# Reshaping a minibinder against a bacterial TNase-like domain-containing protein

Let's begin with a phenylalanine. It sits on a loop of our target, a bacterial TNase-like domain-containing protein, where two helices of an 86-residue minibinder meet it. Everything we say about binding, structures and outcomes alike, is computed rather than measured.

Here is the target: MCDRMKNILIILILFNSIIAASNAEDYSDVSVSRIIKVIDGDTFRVDINELPDIIGKNIRIRILGINAPEINGKCTFEKELAIKARDFVQILLDNADLVILKNLNRGNFFRLLAEVIVDGKDLGELLVANDLAVRYQGKKKSSWCAK

And here is the starting binder: GVEEIIIQVNESAGEFDDIMEELMKGLSPKTLKKAEKDLDKLIKKLEKLLKKAKKAGHKPLEALITEVIVASRQARAIVRALRAAQ

Co-folded model of the target and the binder:
């Protein structure tokens, strides 16, 4: 059995054992009260005062439907692109008058997933349009490291 | 206070997410060994936070911390089983 097939099987077992209850959408749009830290191009931490503190204080938001390159990626291209994506998000969030989280829901683990609207523009769409992220629906992640 | 505990619990939940993401990248012996060590440290930290939350009497916070502890213990058990199979 090759290591890739073993990894896929084990990851599925881990997900089934740990996955929280239903991720049903049931929230109205919420506004971000404070940007705490931009971690990378698809993940940042915020305060959301509209939510109970145990949910909304210093909580990780993952941008729904996209995948950004990782800061600790496998190749120089991925690492450099990850910094560009993070900086792009940082600049947009630093200059934003209003950040809205739409379709807020619990992801596979403890972070929250949302569509992120920055002054009326979808942040995920902006990242994809600028080649700083790819669309992603929880299946296999593409490699940023061609060749 | 309670606010400080909440901040630390949400950071600890993020640490759990990081460990799980590393496991999704690969299950080499080195990765499994690191994950077990990181989960051990995380569980000990969460147990201390649970004691503080219980002293504060904040039941919703106790429940959240317990959920992260349970998930972390389940992940550690899976990691230990995988290491034993290698």
């Amino acid at each position: 059995m090759c290591d890739r097939m073993k990894n896929i099987l084990i990851i599925l077992i881990l997900f089934n054992s740990i996955i929280a209850a239903s991720n049903a959408e049931d929230y109205s749009d919420v506004s971000v009260s404070r940007i705490i830290k931009v971690i990378d191009g698809d993940t940042f931490r915020v305060d959301i005062n509209e939510l109970p503190d145990i949910i909304g204080k210093n909580i990780r938001i993952r941008i729904l439907g996209i995948n950004a390159p990782e800061i600790n990626g496998k190749c120089t291209f991925e690492k450099e692109l990850a910094i560009k994506a993070r900086d792009f998000v940082q600049i947009l969030l630093d200059n934003a008058d209003l950040v809205i989280l739409k379709n807020l829901n619990r992801g596979n683990f403890f972070r929250l997933l949302a569509e992120v609207i920055v002054d009326g523009k979808d942040l995920g769409e902006l990242l994809v349009a600028n080649d700083l992220a790819v669309r992603y629906q929880g299946k296999k992640k593409s490699s940023w490291c061609a060749k | 206070g309670v606010e400080e505990i909440i901040i630390q619990v949400n950071e600890s939940a993020g640490e759990f997410d990081d460990i799980m993401e590393e496991l999704m990248k690969g299950l080499s012996p080195k990765t499994l060994k690191k994950a077990e060590k990181d989960l051990d440290k995380l569980i000990k930290k969460l147990e201390k936070l649970l004691k503080k939350a219980k002293k504060a009497g904040h039941k919703p916070l106790e429940a959240l911390i317990t959920e992260v502890i349970v998930a972390s213990r389940q992940a550690r058990a899976i990691v230990r089983a995988l290491r034993a199979a290698q």

That phenylalanine is target Phe110. Binder helix 1 runs past it and past target Lys57, Arg60 and Arg111, while helix 3 supplies mostly nonpolar contacts. Each round makes substitutions in the best design so far, which we'll call the template.

## 1. D17W+D18W

Two helix 1 aspartates become tryptophans. Binder Asp17 hydrogen-bonds to the backbone of target Phe110 and Arg111, and Asp18 pairs with target Arg60. Our model estimates that the change diminishes binding. No reliable pose emerges, plausibly because bulky rings cannot replace those carboxylate interactions. We keep the starting design.

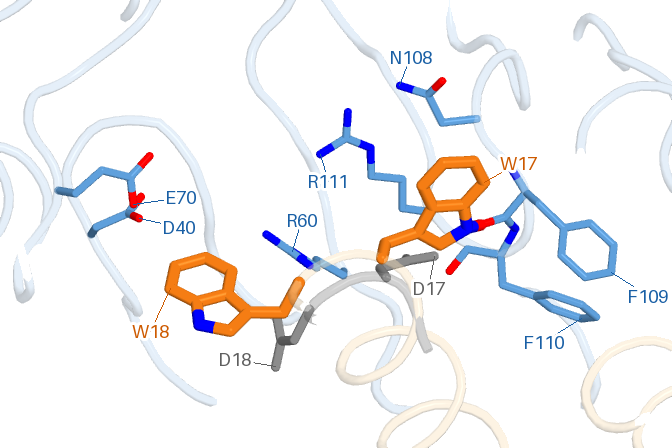
D17W+D18W near target Arg60, Phe110 and Arg111, with old side chains gray, new ones orange and target residues blue. Each close-up shows one of several predicted models, with close polar atoms joined by dashes; the text counts only contacts that most of the models share.

## 2. G14E+M20A+E21Q

Along helix 1, Gly14 grazes target Arg60, Met20 rests on target Phe109, and Glu21 pairs with target Arg111. The modeled complex suggests that these substitutions leave binding about the same, so the template stays.

The pose shifts, and Glu14 gains a salt bridge to target Arg45 while Gln21 loses the one to Arg111. Ala20 still meets Phe109. Perhaps gain and loss cancel.

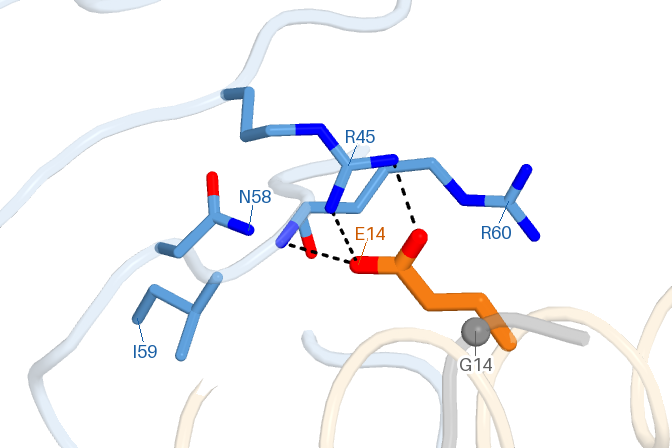
G14E beside target Arg45 and Arg60.

## 3. I6V+Q86K

Ile6, in helix 1, lies against target Asp53, Ile54 and Lys57; the binder's terminal Gln86 has no lasting contact. Due to these substitutions, the predicted interaction is undermined, and we discard them. The binder's placement becomes uncertain. Trimming Ile6 is the likelier cause, though we haven't isolated it.

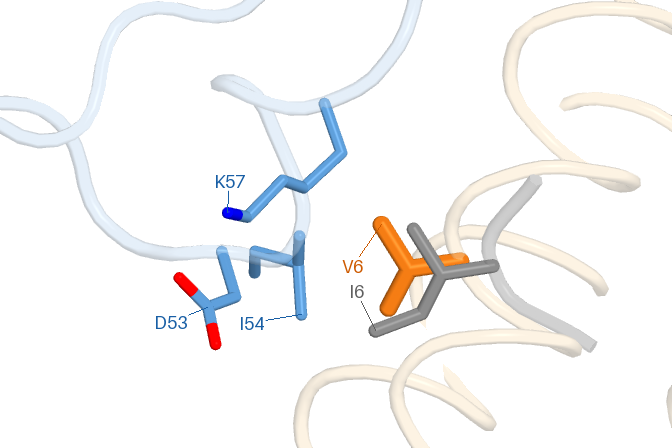
I6V beside target Asp53, Ile54 and Lys57.

## 4. E67Q+A77S

Over on helix 3, Glu67 leans on target Phe110, while Ala77 has no regular partner. Grafting both substitutions onto the template is predicted to improve its grip, and we carry them forward.

Gln67 now meets target Ile19, Ser77 stays unengaged, and binder Asn10 gains a hydrogen bond to the backbone of target Ile54. Removing a charge beside nonpolar groups may help, but either substitution could contribute.

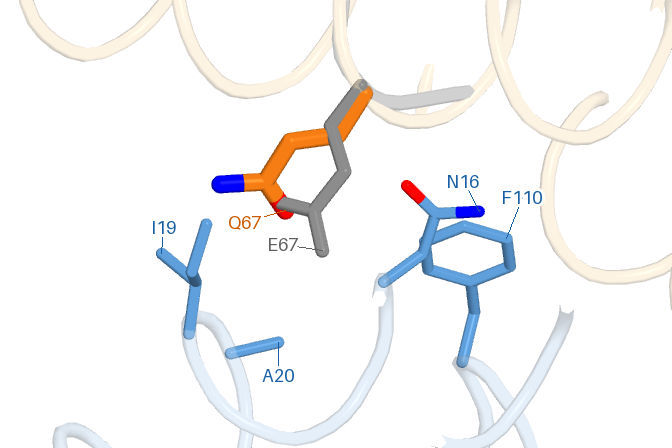
E67Q near target Ile19 and Phe110, with the old binder laid onto the new pose.

## 5. L27Q

Leu27 sits in a binder loop, with no persistent target contact in this template. By prediction, L27Q may leave the binder about equally potent at binding. The pose shifts and Gln27 lies against target Lys6, apparently for no net benefit. Leucine stays.

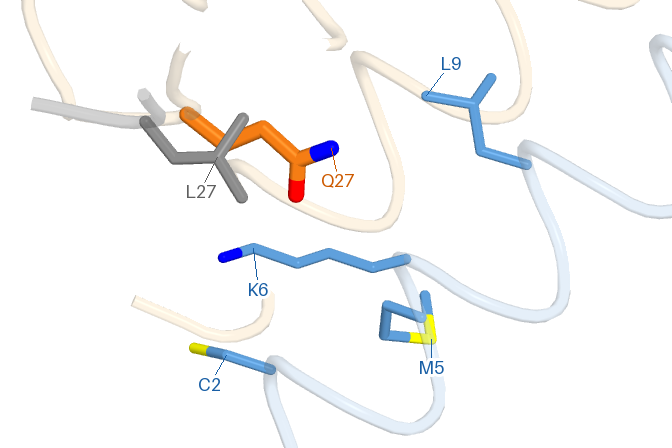
L27Q near target Met5, Lys6 and Leu9.

## 6. P60Y

Pro60, in binder helix 3, only brushes target Ile54. Our model estimates that tyrosine here diminishes binding, so we keep proline. With no trustworthy pose, we can only guess that the large ring crowds its surroundings or that proline helps shape the helix.

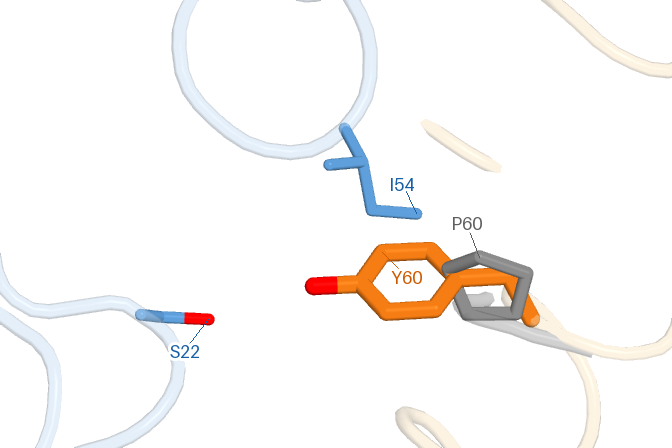
P60Y near target Ser22 and Ile54.

## 7. E15P+L61E+Q74M

Glu15 in helix 1 grazes target Arg60. In helix 3, Leu61 grazes target Ile54, and Gln74 contacts target Leu12 and hydrogen-bonds to target Asn16. The modeling suggests that this trio loosens binding, and we drop it.

No clear arrangement emerges, and each substitution is suspect: proline disrupts helices, glutamate brings charge near a hydrophobic residue, and methionine gives up an amide's hydrogen bonding.

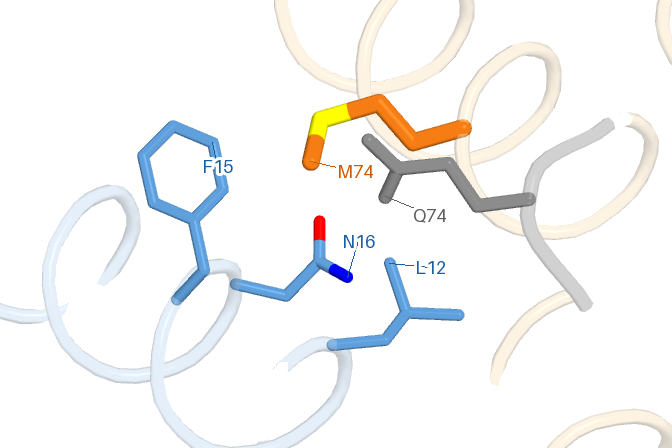
Q74M beside target Leu12, Phe15 and Asn16.

## 8. A71H

Ala71, in helix 3, nestles against target Asn16 and Phe110. With A71H, the predicted interaction is essentially undisturbed. His71 keeps Phe110 and hydrogen-bonds to the backbone of target Ser17 and Ile18. Those bonds may only repay the cost of taking polar groups out of water. The template stands.

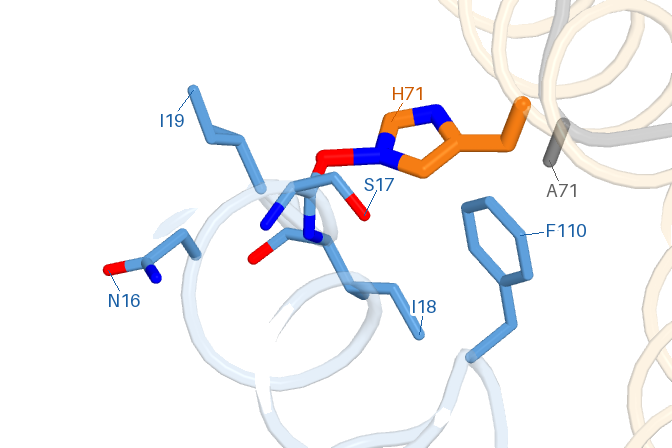
A71H among target Ser17, Ile18 and Phe110.

## 9. K25Q+Q67N

Lys25 in helix 1 forms a salt bridge with target Glu70, and Gln67 in helix 3 touches target Ile19. Grafting in these substitutions leaves the predicted grip about unchanged, so neither is kept. Gln25 meets target Lys141, and Asn67 skims target Phe110. The old contacts seem replaceable.

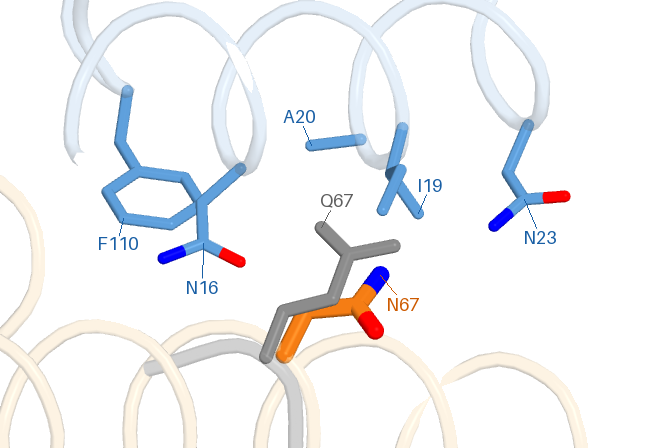
Q67N near target Ile19 and Phe110.

## 10. N10K+E21D+L23M

Back in helix 1, Asn10 hydrogen-bonds to the backbone of target Ile54 and Lys57, Glu21 pairs with target Arg111, and Leu23 has no stable contact. These substitutions may render the binder far less potent at binding, the prediction says, and we set them aside.

The model finds no convincing pose. Lysine probably cannot reproduce the amide's backbone bonds, and the shorter aspartate may also fall short of its partner.

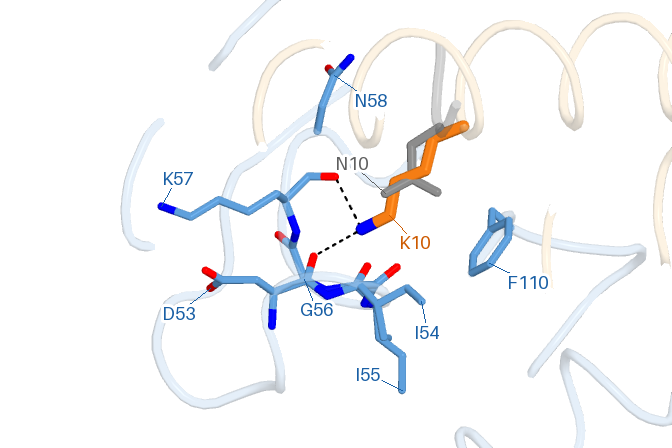
N10K beside target Ile54, Lys57 and Asn58.

## 11. A13K

Ala13, in helix 1, touches target Phe110. Our model estimates that lysine here greatly boosts binding, and this becomes the template.

Lys13 still lies against Phe110. Binder Phe16 gains contact with target Phe109 as Asp17 loses it, and binder Ile6 leaves target Lys57. Remember that lysine is mostly hydrocarbon: its stem may cover more of the ring than a methyl can, although the contacts alone don't explain so large a gain.

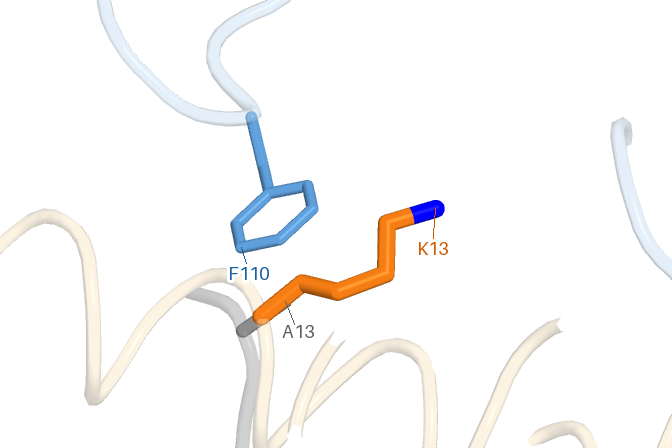
A13K beside target Phe110.

## 12. G14S+Q67T+A71L

Gly14 in helix 1 just reaches target Arg45 and Arg60. In helix 3, Gln67 skims target Ile19, Asn23 and Phe110, and Ala71 rests on that same ring. The modeled complex suggests that the trio tightens binding, so we adopt it.

Ser14 hydrogen-bonds to Arg45 and makes a backbone hydrogen bond with Arg60. Leu71 spans target Asn16 and Phe110, while Thr67 has no settled partner. Both added bonds and fuller packing could help; we can't divide the credit.

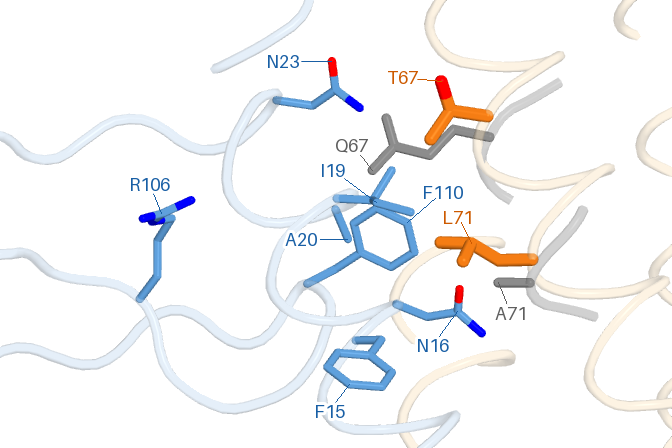
Q67T+A71L near target Asn16, Ile19 and Phe110.

## 13. D17N+L71W+L82F

Asp17 in helix 1 holds the backbone of target Phe110 and Arg111. In helix 3, Leu71 meets target Asn16 and Phe110, and Leu82 meets target Met5. Due to these substitutions, the predicted interaction is severely undermined, and the template stays.

In a shifted pose, Asn17 loses the Arg111 bond, Trp71 trades Asn16 for target Ile18, and Phe82 moves to target Ile10. The target loop may prefer a carboxylate, or the larger rings may displace the binder.

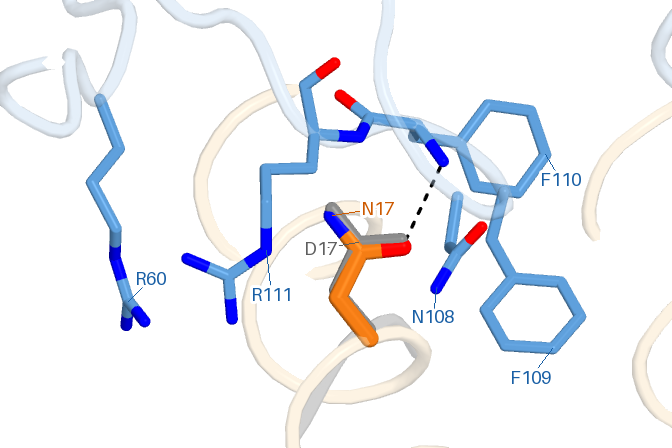
D17N beside target Phe109, Phe110 and Arg111.

## 14. I7P+L71H

Ile7 in helix 1 contacts target Lys57 and Asn58; Leu71 in helix 3 contacts target Asn16 and Phe110. Grafting this pair onto the template loosens its predicted grip, so we decline it.

Pro7 keeps Asn58, but both it and binder Glu3 lose Lys57. His71 meets target Phe15, Ile19 and Phe110. Proline may distort the helix, though histidine, which earlier only matched alanine, may also fit less well than leucine.

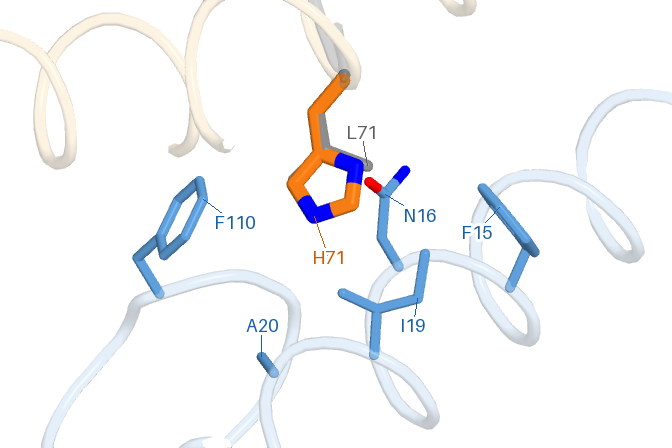
L71H near target Phe15, Ile19 and Phe110.

## 15. T67V

Thr67, in helix 3, has no consistent target contact, and valine swaps its hydroxyl for a methyl. By prediction, T67V may render the binder far less potent at binding. Val67 grazes target Phe15, and binder Leu71 loses target Asn16. These small differences don't readily explain the drop. We keep threonine.

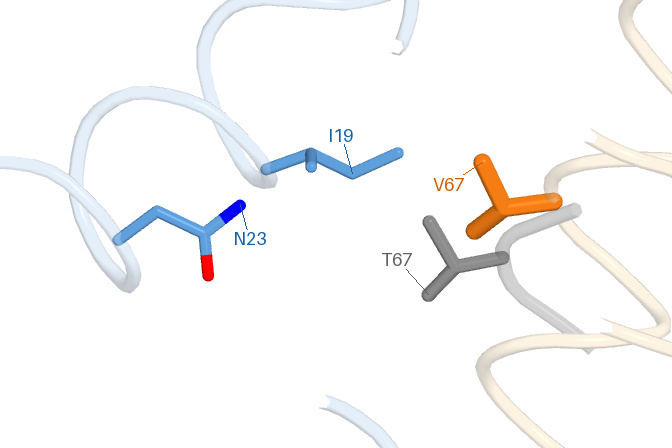
T67V near target Ile19 and Asn23.

## 16. K13E+D17H+D18W

In helix 1, Lys13 lies on target Phe110, Asp17 bonds to that loop's backbone, and Asp18 pairs with target Arg60. Our model estimates that replacing all three sharply diminishes binding, so they stay. There is no dependable pose to inspect. Losing both aspartates echoes round 1, and reversing the charge at position 13 may add to the cost.

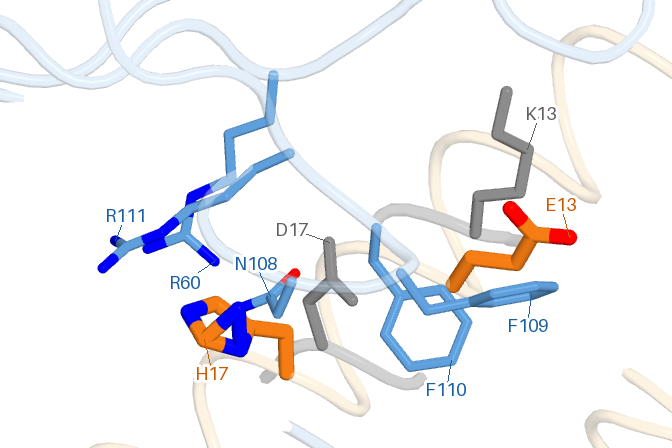
K13E+D17H near target Arg60, Phe110 and Arg111.

## 17. N10Q

Asn10, in helix 1, bonds to the backbone of target Ile54 and Lys57. Glutamine offers the same amide, one carbon farther out. The modeling suggests that N10Q greatly loosens binding, and we retain asparagine. The binder no longer settles into a clear position, which suggests that these bonds demand an exact reach.

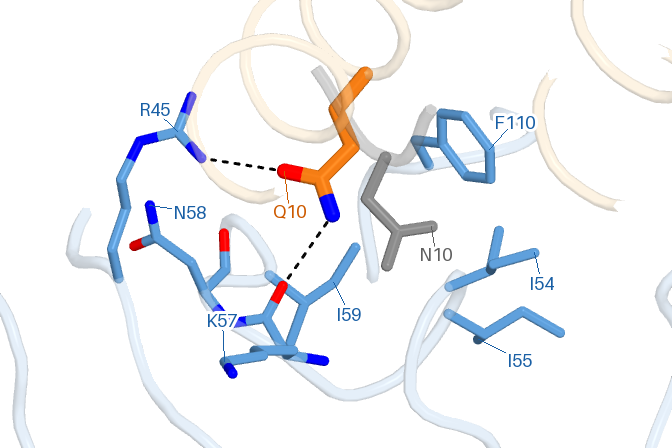
N10Q beside target Ile54 and Lys57.

## 18. K13R

Lys13, in helix 1, rests on target Phe110, and arginine preserves its charge. Due to K13R, the predicted interaction is undermined, so lysine stays.

Arg13 keeps Phe110 but comes close to target Arg106, and contacts with target Lys57, Arg45 and Met5 drop away elsewhere. The longer side chain probably carries its positive charge into a repulsive neighborhood.

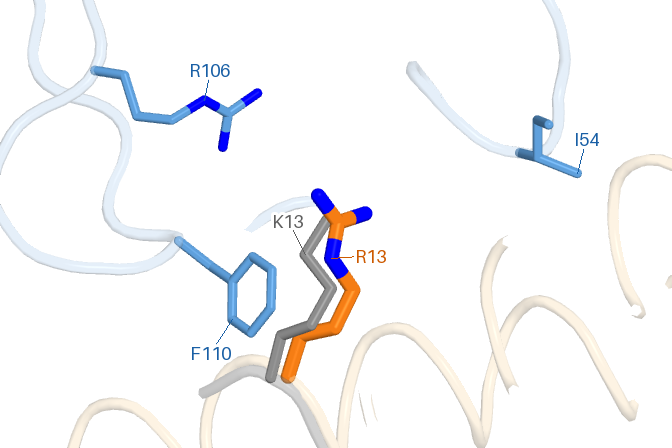
K13R near target Arg106 and Phe110.

## 19. E3Q+K13R+L61V

In helix 1, Glu3 pairs with target Lys57 and Lys13 lies on target Phe110; Leu61 in helix 3 touches target Ile54. Grafting in these substitutions greatly loosens the predicted grip, and we keep none.

Gln3 exchanges its salt bridge for a hydrogen bond to target Asp53, Arg13 again approaches target Arg106, and Val61 retains Ile54. Binder Leu71 loses target Asn16. The missing charge pair or smaller valine may compound arginine's cost.

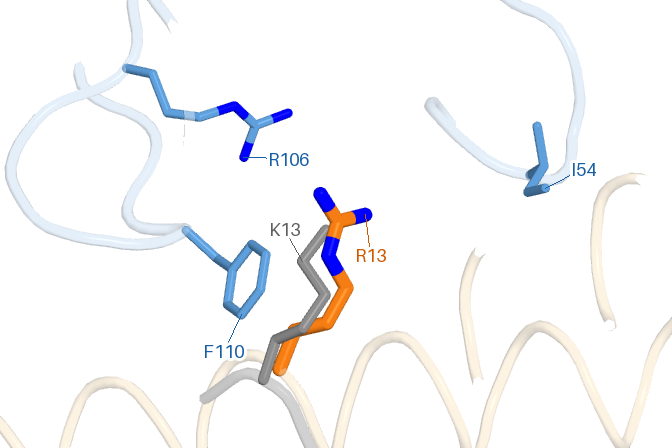
K13R with target Ile54, Arg106 and Phe110.

## What this target wants

The best design is the template from round 12, carrying A13K+G14S+E67T+A71L+A77S. It is predicted to bind far better than the start, with a confidently modeled interface.

Here is its sequence: GVEEIIIQVNESKSEFDDIMEELMKGLSPKTLKKAEKDLDKLIKKLEKLLKKAKKAGHKPLEALITTVIVLSRQARSIVRALRAAQ

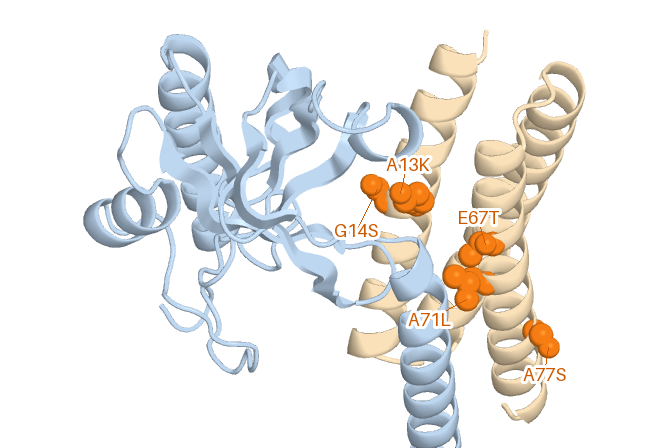
The final complex, with the target pale blue, the binder pale orange and side chains that differ from the start as orange spheres.

So we return to our phenylalanine. The predictions favor surrounding target Phe110 with binder Lys13, Phe16, Val68 and Leu71. Lysine at 13 has the clearest support, outperforming both alanine and arginine.

They also favor short polar side chains on helix 1: Asn10 and Asp17 for the target's backbone, and Ser14 near its Arg45 and Arg60. Binder Glu3, Glu11, Asp18 and Glu21 complement target Lys57, Arg45, Arg60 and Arg111, respectively, though none of these pairs is tested alone. Binder Ile6, Leu61 and Leu64 give target Ile54 nonpolar cover.

The predictions argue against lengthening binder Asn10, valine at 67 and tyrosine at 60. Less directly, they discourage aromatic replacements for Asp17 and Asp18, and prolines within helix 1. Above all, they favor a precise fit: here, even a conservative substitution can cost a great deal of predicted binding.